The target is gamma-glutamylcyclotransferase from Bacillales.

Target sequence: MKRSILYAAYGSNMSMRQMTSCCNIAMIVGCGVIENYELEFYSLATITKCPGLNVPIVLWRISESEVINLDYYEGVSKGLYRKETLTVTLQDGKRVRAMVYVMNLKSEMLYSPSPVYYCSILEGYKENGIEVKPLAIAAIKAGARFQSNEGKDTF

Starting binder sequence: MKKLKDLSDEELVAFALFIMFKENGFSKEEQKKIEKIYLSKKERELVKKLLNEDMDYIFKFLKED

Modelled complex:
């Protein structure tokens, strides 16, 4: 019987510091991407299907008890995020199935993350050597929508 | 003038943070804390440079292809 679950993080749990606050025995497996998704901000991070784009992730091995802690943190019982199983492509090309939290979106507009939240994700990118472009662009796009005030282009 | 796709990683980080500082009305203490904890020296210099720029100029920079 497996004692562990593969979990792909694209948000603040990409950093060891943040991840150990919730899941202190988590072990990093590696880095990779979820293909054909894009990173977006609705104040908090999520991913949405988008052919041709990739979302950087850190892949963790965690216990079943740590999944319970993550579910609480992610507000699964309150319907904020749901769990999905998605294919992750690791840097070595290996493909694995991993648990991912995806926001339950309705008709929301993009919304800028807080600077502290954005930087917590950036910490994970930097410590794992991940190119920052997907993160920065997602934040800029959300900020452009916010500055547009009602979805009007300011750019 | 640069296009968004032509920015270095440091410039992208700085620009994203600049937008968020402007949108959220950040206190100087919070800005300094974030800069000290999360940014490289180059990134901190770029954020300070952008914070001193006129907003219209910055958005013009974003619109250049």
């Amino acid at each position: 019987m497996k004692r562990s679950i593969l979990y792909a993080a694209y948000g603040s749990n990409m950093s060891m510091r943040q991840m150990t606050s919730c899941c202190n025995i988590a072990m990093i497996v590696g880095c990779g991407v979820i293909e054909n998704y894009e990173l977006e901000f609705y104040s908090l991070a999520t991913i949405t299907k988008c052919p041709g784009l990739n979302v950087p992730i850190v892949l963790w091995r965690i216990s079943e008890s740590e999944v319970i802690n993550l579910d609480y943190y992610e507000g699964v019982s309150k319907g904020l995020y749901r769990k999905e199983t998605l294919t992750v492509t690791l840097q070595d090309g290996k493909r694995v199935r991993a648990m991912v939290y995806v926001m339950n979106l309705k008709s929301e507009m993009l919304y800028s993350p807080s600077p502290v939240y954005y930087c917590s994700i950036l910490e994970g990118y930097k410590e794992n050597g991940i190119e920052v472009k997907p993160l920065a662009i997602a934040a800029i796009k959300a900020g452009a929508r916010f500055q547009s005030n009602e979805g009007k282009d300011t750019f | 003038m640069k296009k968004l796709k032509d920015l270095s990683d440091e410039e992208l980080v700085a620009f994203a943070l600049f937008i968020m500082f402007k949108e959220n009305g950040f206190s100087k203490e919070e800005q300094k804390k974030i800069e000290k904890i999360y940014l490289s020296k180059k990134e901190r210099e770029l954020v300070k440079k952008l914070l001193n720029e006129d907003m219209d100029y910055i958005f013009k920079f974003l619109k250049e292809d």

Every structure and outcome here is a computer prediction, and none has been confirmed by experiment.

## Mutant 1

Are N24Y and I34V a good idea for the binder? They are: predicted affinity rises sharply, and this mutant becomes the running best. In binder helix 1, Asn24 touches only target Pro115, whereas Tyr24 lies along the target's Ser112 to Pro115 loop and hydrogen-bonds to its backbone. In helix 2, Val34 retreats from the target's Pro115, Val116 and Cys119. The tyrosine probably drives the gain, though it is not tested alone.

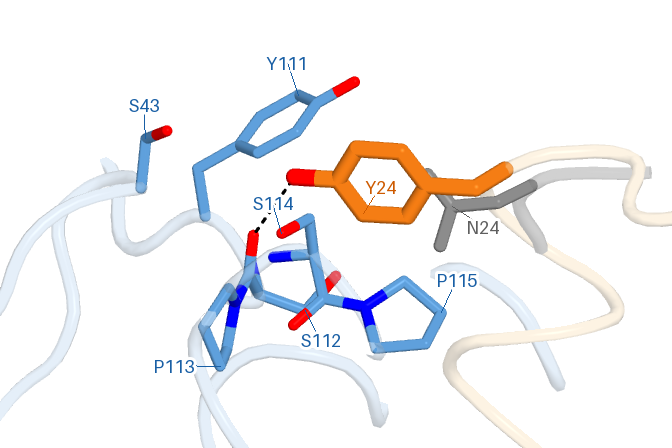
N24Y beside target Ser112 to Pro115, with the old side chain gray, the new one orange and target residues blue. Each close-up shows one of several predicted models, with close polar atoms joined by dashes; the description keeps to bonds found in a majority of the models.

## Mutant 2

Do F21S and Y24W make a weaker binder? Yes, it is predicted to be weaker. Both sit in helix 1. Trp24 still covers and hydrogen-bonds to the target loop, even reaching Tyr111, but Ser21 gives up phenylalanine's contact with target Pro115. Uncovering that nonpolar ring may be the cost.

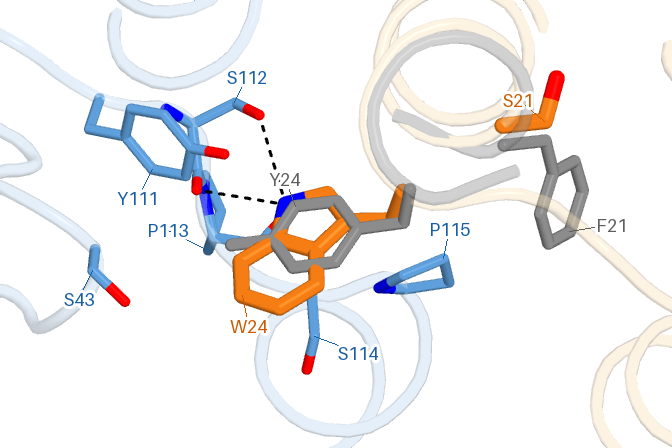
Y24W and F21S with target Tyr111 to Pro115.

## Mutant 3

If the running best acquires L4E, which way does binding move? Downward, in the model. Leu4, in the binder's opening loop, rests against target Ile137 and Ile140, while glutamate keeps only Ile137. A charged group is likely a poor partner for this greasy patch.

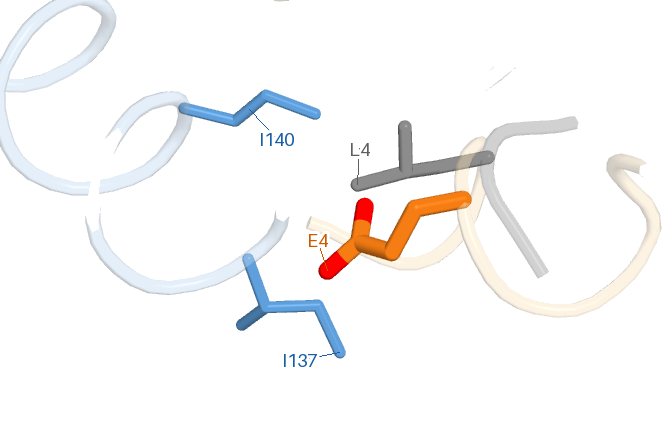
L4E with target Ile137 and Ile140.

## Mutant 4

Would D9K and K22E impair recognition of the target? No, predicted recognition stays about level, and neither edit is kept. In helix 1, Lys9 turns aspartate's repulsion with target Glu131 into a salt bridge but loses contact with Val132, so the effects may cancel. Binder position 22 has no lasting contact either way.

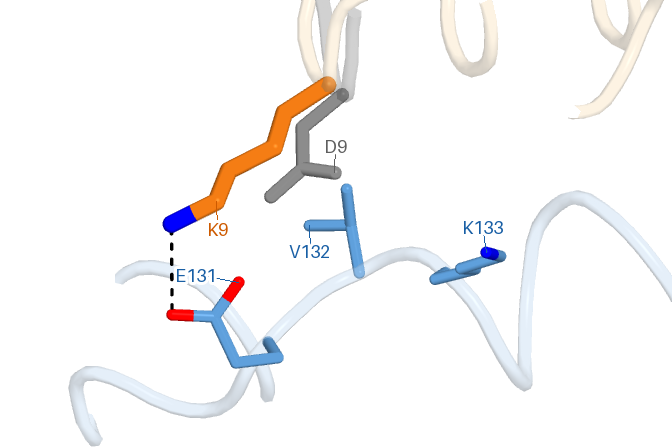
D9K with target Glu131, Val132 and Lys133.

## Mutant 5

Is pairing A16E with F59Q good for binding? No, predicted binding falls steeply, and the model cannot place the binder reliably. Ala16 in helix 1 had nestled against target Tyr118 and Ile140, and Phe59 in helix 4 against Ala144 and Gln147. Burying a larger, charged residue at 16 is a plausible cause, but losing the ring could also matter.

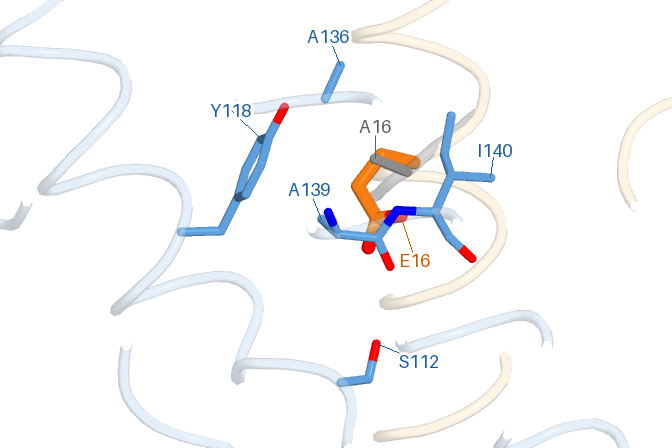
A16E with target Tyr118, Ala136, Ala139 and Ile140.

## Mutant 6

Might L17Q and K22Q, both in helix 1, weaken the binder? Yes, greatly, by prediction, leaving no trustworthy docked structure. Leu17 had pressed against target Pro115, Tyr118 and Cys119, while Lys22 had no regular partner. Suspicion therefore falls on putting a polar amide into a hydrophobic site.

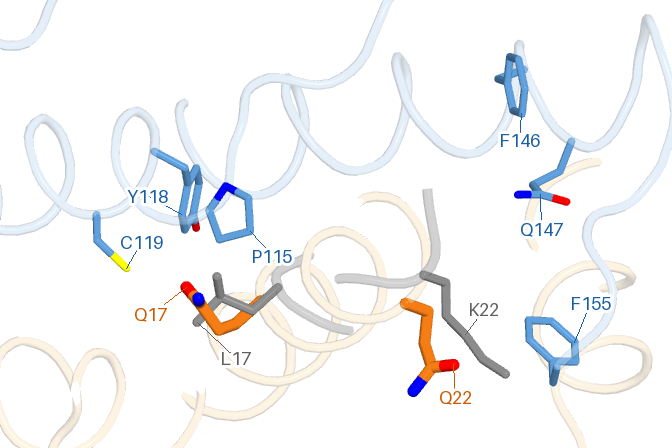
L17Q and K22Q with target Pro115, Tyr118, Cys119, Phe146 and Gln147.

## Mutant 7

Suppose helix 1 takes on I19N and M20F: where does binding go? Far down, the model says, and the binder's placement becomes uncertain. Ile19 had covered target Ile140 and Gly143, and Met20 had fitted among Pro113, Pro115, Tyr118 and Ala139. Asparagine may be too polar, or phenylalanine too rigid, or both.

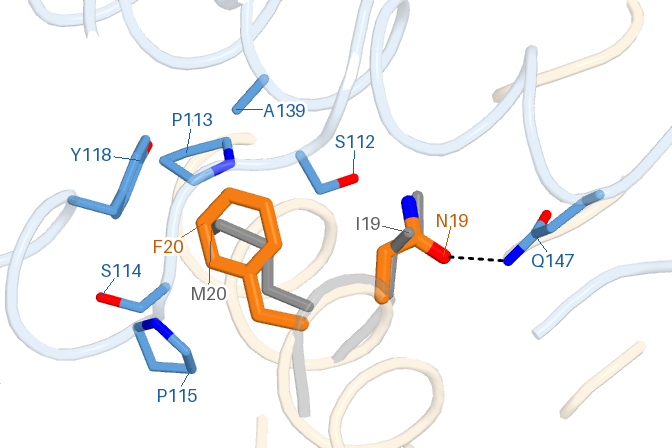
M20F and I19N with target Pro113, Pro115, Tyr118 and Ala139.

## Mutant 8

Is it true that F15R and F59D would hurt recognition? It is, according to the prediction. Phe15 in helix 1 leans on target Ile140, and Phe59 in helix 4 on Ala144 and Gln147. Neither charged replacement holds a contact, which suggests that lost nonpolar packing is responsible.

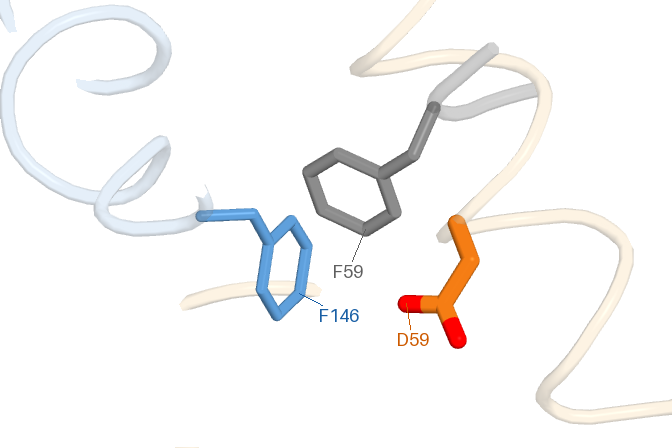
F59D near target Phe146, with the old binder laid onto the new pose.

## Mutant 9

Are Y24M and Y38K a good idea or a bad one? Bad: computed affinity plunges, and no dependable pose emerges. Methionine lacks the ring and hydroxyl that Tyr24 offers the target loop. Tyr38, in helix 2, had touched target Cys119 and made a backbone hydrogen bond with Lys126, which a lysine might repel. Either edit could be to blame.

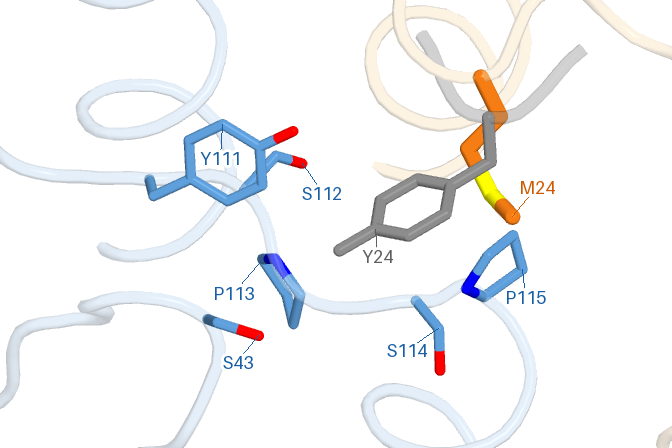
Y24M with target Tyr111 to Pro115.

## Mutant 10

Would F15G and E23H leave the binder weaker? Yes, the model expects so. In helix 1, Gly15 only grazes target Ile140, and glycine also tends to destabilize helices. His23 trades glutamate's hydrogen bond to target Ser112 for one to Tyr111 and stays against Phe146. The missing side chain at 15 seems the likelier cause.

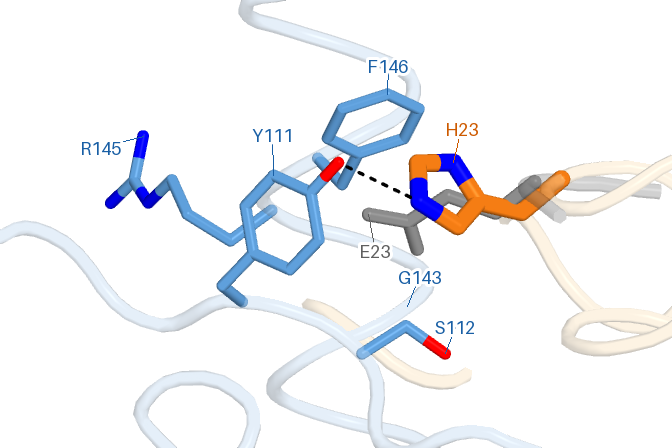
E23H with target Tyr111, Ser112 and Phe146.

## Mutant 11

What happens to binding if the running best gains D56E? Predicted binding stays roughly flat, and the edit is not kept. Neither acid at this helix 4 position engages the target consistently. Binder Met20 slips off target Ala139, apparently at little cost.

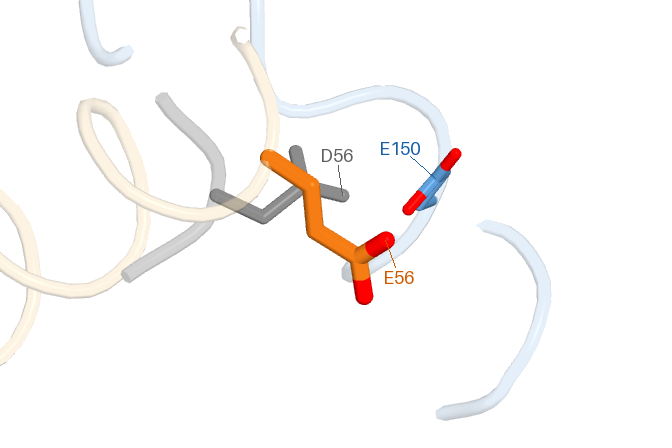
D56E near target Glu150, with the old binder laid onto the new pose.

## Mutant 12

Y24N and K63E would impair recognition: true or false? True, as modelled. Asn24 hydrogen-bonds to target Ser112 and the Pro113 backbone but loses tyrosine's broad packing. In the binder's tail, Glu63 sheds only a faint contact with target Phe155. This suggests that hydrogen bonds alone cannot replace the ring at 24.

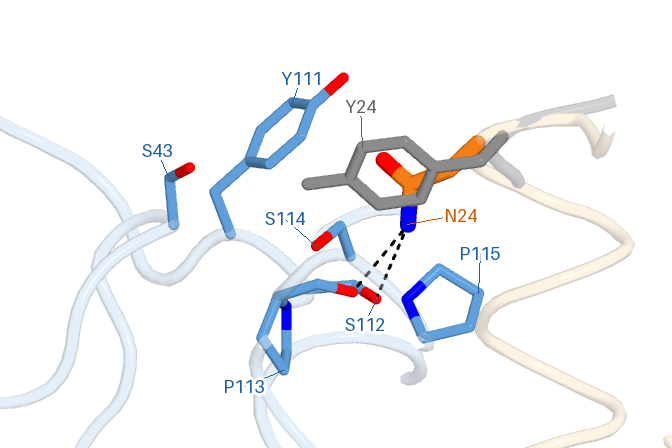
Y24N with target Ser112 to Pro115.

## Mutant 13

Is combining F15M and F26Y a good move? Yes, predicted affinity rises, making this the running best. Met15 keeps the contact with target Ile140, and Tyr26, in the loop after helix 1, keeps the one with Pro115. Elsewhere, target Lys133 gains a backbone hydrogen bond with binder Leu7 and a salt bridge with Asp9, while binder Met55 reaches target Gln147. The binder may be settling differently, but neither edit can be credited alone.

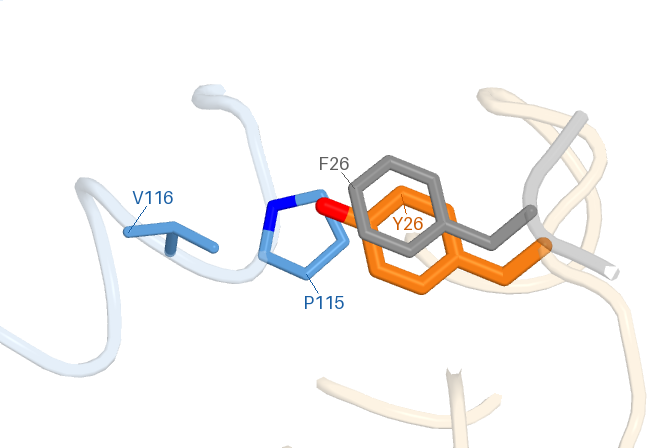
F26Y with target Pro115 and Val116.

## Mutant 14

Could K5R and L12K make the binder weaker? Yes, that is the prediction. Position 5, in the opening loop, stays clear of the target. In helix 1, Lys12 loses leucine's contact with target Ile137 and remains beside Lys133, whose bonds to binder Leu7 and Asp9 disappear. Crowding positive charges together may explain this.

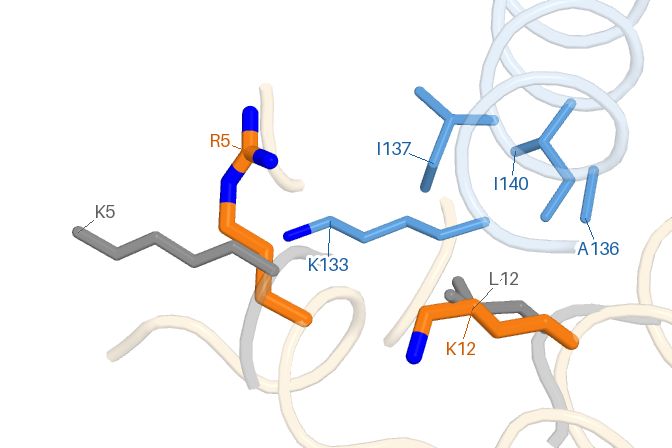
L12K and K5R with target Lys133, Ala136, Ile137 and Ile140.

## Mutant 15

With L17M alone, which direction does binding take? Upward, by prediction, and this mutant becomes the running best. Met17 in helix 1 meets the same target residues as leucine: Pro115, Tyr118 and Cys119. The contacts do not explain the gain, though a flexible, unbranched nonpolar chain may fit more snugly.

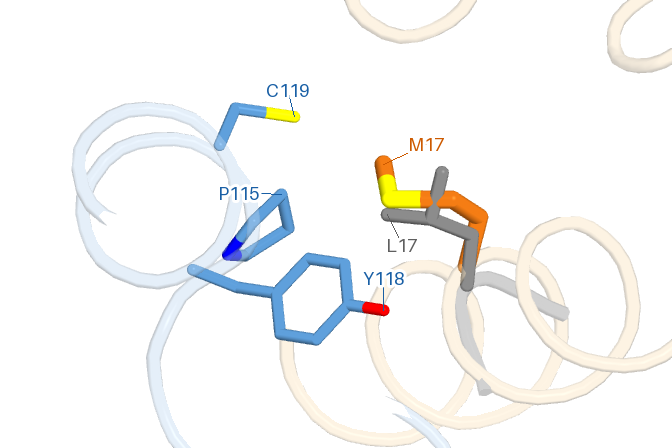
L17M with target Pro115, Tyr118 and Cys119.

## Mutant 16

Does E23Q impair recognition? No, modelled recognition holds about steady, and the running best is unchanged. Glu23 in helix 1 now hydrogen-bonds to target Gln147. Glutamine bonds to Ser112 instead and touches Tyr111, still resting on Phe146. It looks like an even trade, implying that the negative charge is dispensable.

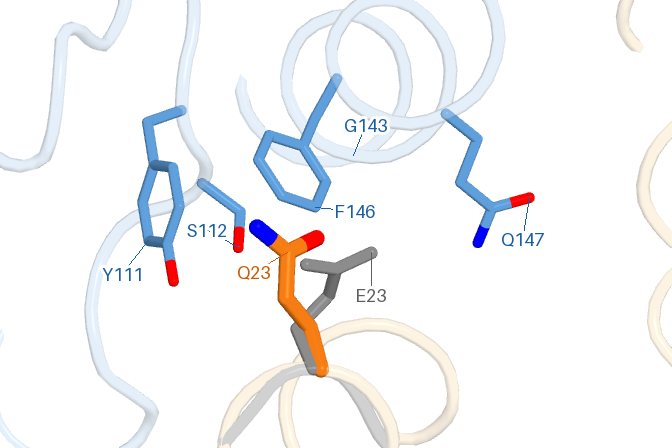
E23Q with target Tyr111, Ser112, Phe146 and Gln147.

## Mutant 17

Are K5D and L7F good for binding? No, predicted affinity drops heavily. In the opening loop, Lys5 had brushed target Lys133 and Leu7 had shared a backbone hydrogen bond with it. Neither replacement engages the target. Binder Asp9 also loses its salt bridge to Lys133, and Phe59 leaves target Gln147, so the disturbance seems to spread beyond the loop.

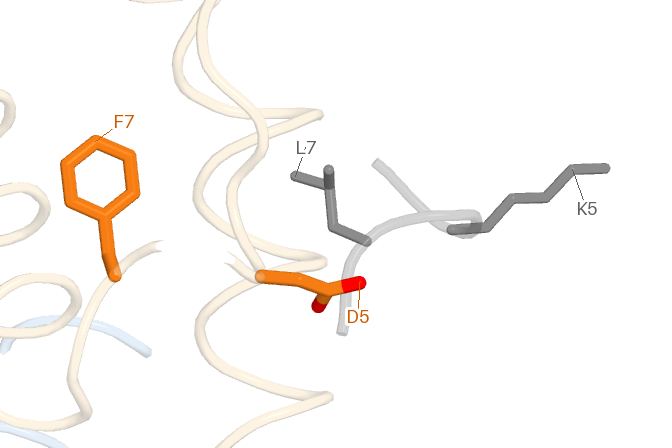
L7F and K5D, with the old binder laid onto the new pose and no target residue close enough to draw.

## Mutant 18

Do E23N and E64K give a weaker binder? No, a stronger one is predicted, and it becomes the running best. Where Glu23 hydrogen-bonded to target Gln147, the shorter Asn23 bonds to Ser112, Gln147 and the Gly143 backbone, though it leaves Phe146. This network probably explains the gain. Position 64, in the tail, stays off the target, but an effect of its reversed charge cannot be excluded.

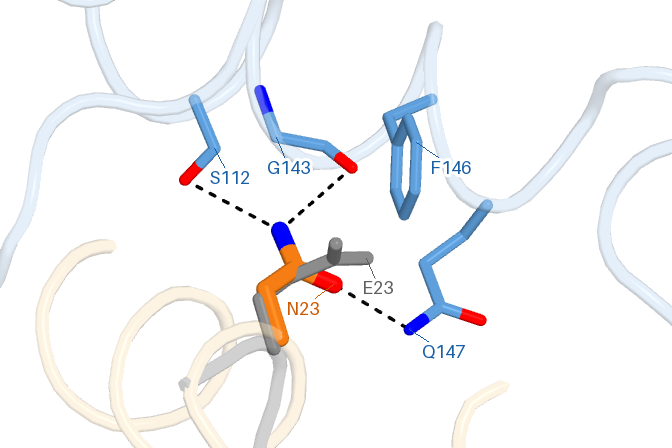
E23N with target Ser112, Gly143, Phe146 and Gln147.

## Mutant 19

If the running best acquires M20S and M55A, where does binding head? Downward, in the prediction. Ser20 in helix 1 hydrogen-bonds to the target's Pro113 backbone and still touches Pro115, but loses methionine's packing against Pro113 and Tyr118. Ala55 in helix 4 no longer reaches target Gln147. The new bond apparently cannot repay the lost bulk.

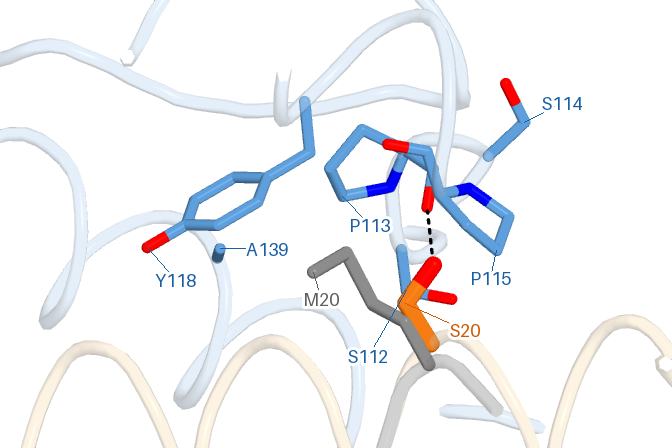
M20S with target Pro113, Pro115 and Tyr118.

## What the target wants

The best design overall is mutant 18, carrying F15M, L17M, E23N, N24Y, F26Y, I34V and E64K. It is predicted to bind far better than the starting binder, with a confidently modelled interface.

Final binder sequence: MKKLKDLSDEELVAMAMFIMFKNYGYSKEEQKKVEKIYLSKKERELVKKLLNEDMDYIFKFLKKD

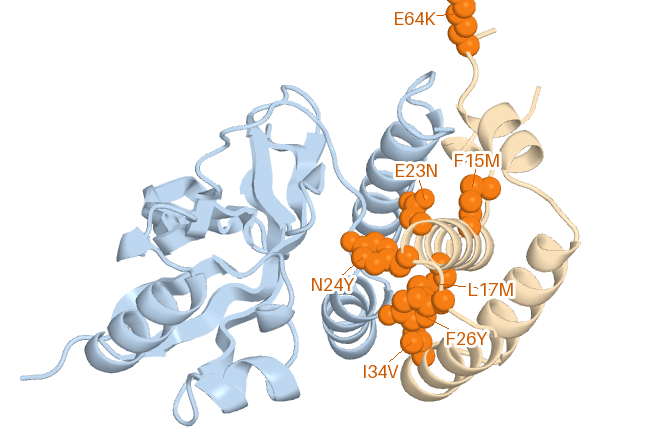
The final complex, with the target pale blue, the binder pale orange and side chains that differ from the start as orange spheres.

The predictions favor a nonpolar face on binder helix 1. Met17, Met20 and Phe21 gather around target Pro115 and its neighbors, joined by Tyr26. Leu12, Met15 and Ile19, with Leu4 from the opening loop, cover the patch around target Ile137 and Ile140, and a small Ala16 fits between target Tyr118 and Ile140.

At the end of that helix, the model prefers tyrosine at 24 to pack along the target's Ser112 to Pro115 loop and bond to its backbone, and a short amide at 23 to link target Ser112, Gly143 and Gln147. Around the edges, it favors keeping binder Leu7 and Asp9 at target Lys133, Tyr38 near Cys119 and Lys126, and Met55 and Phe59 against Gln147.

The predictions argue against charging or stripping down the nonpolar positions, enlarging Ala16, or disturbing the opening loop, although much of this evidence comes from paired edits. A new hydrogen bond or salt bridge is not expected to help much when it comes at the price of packing.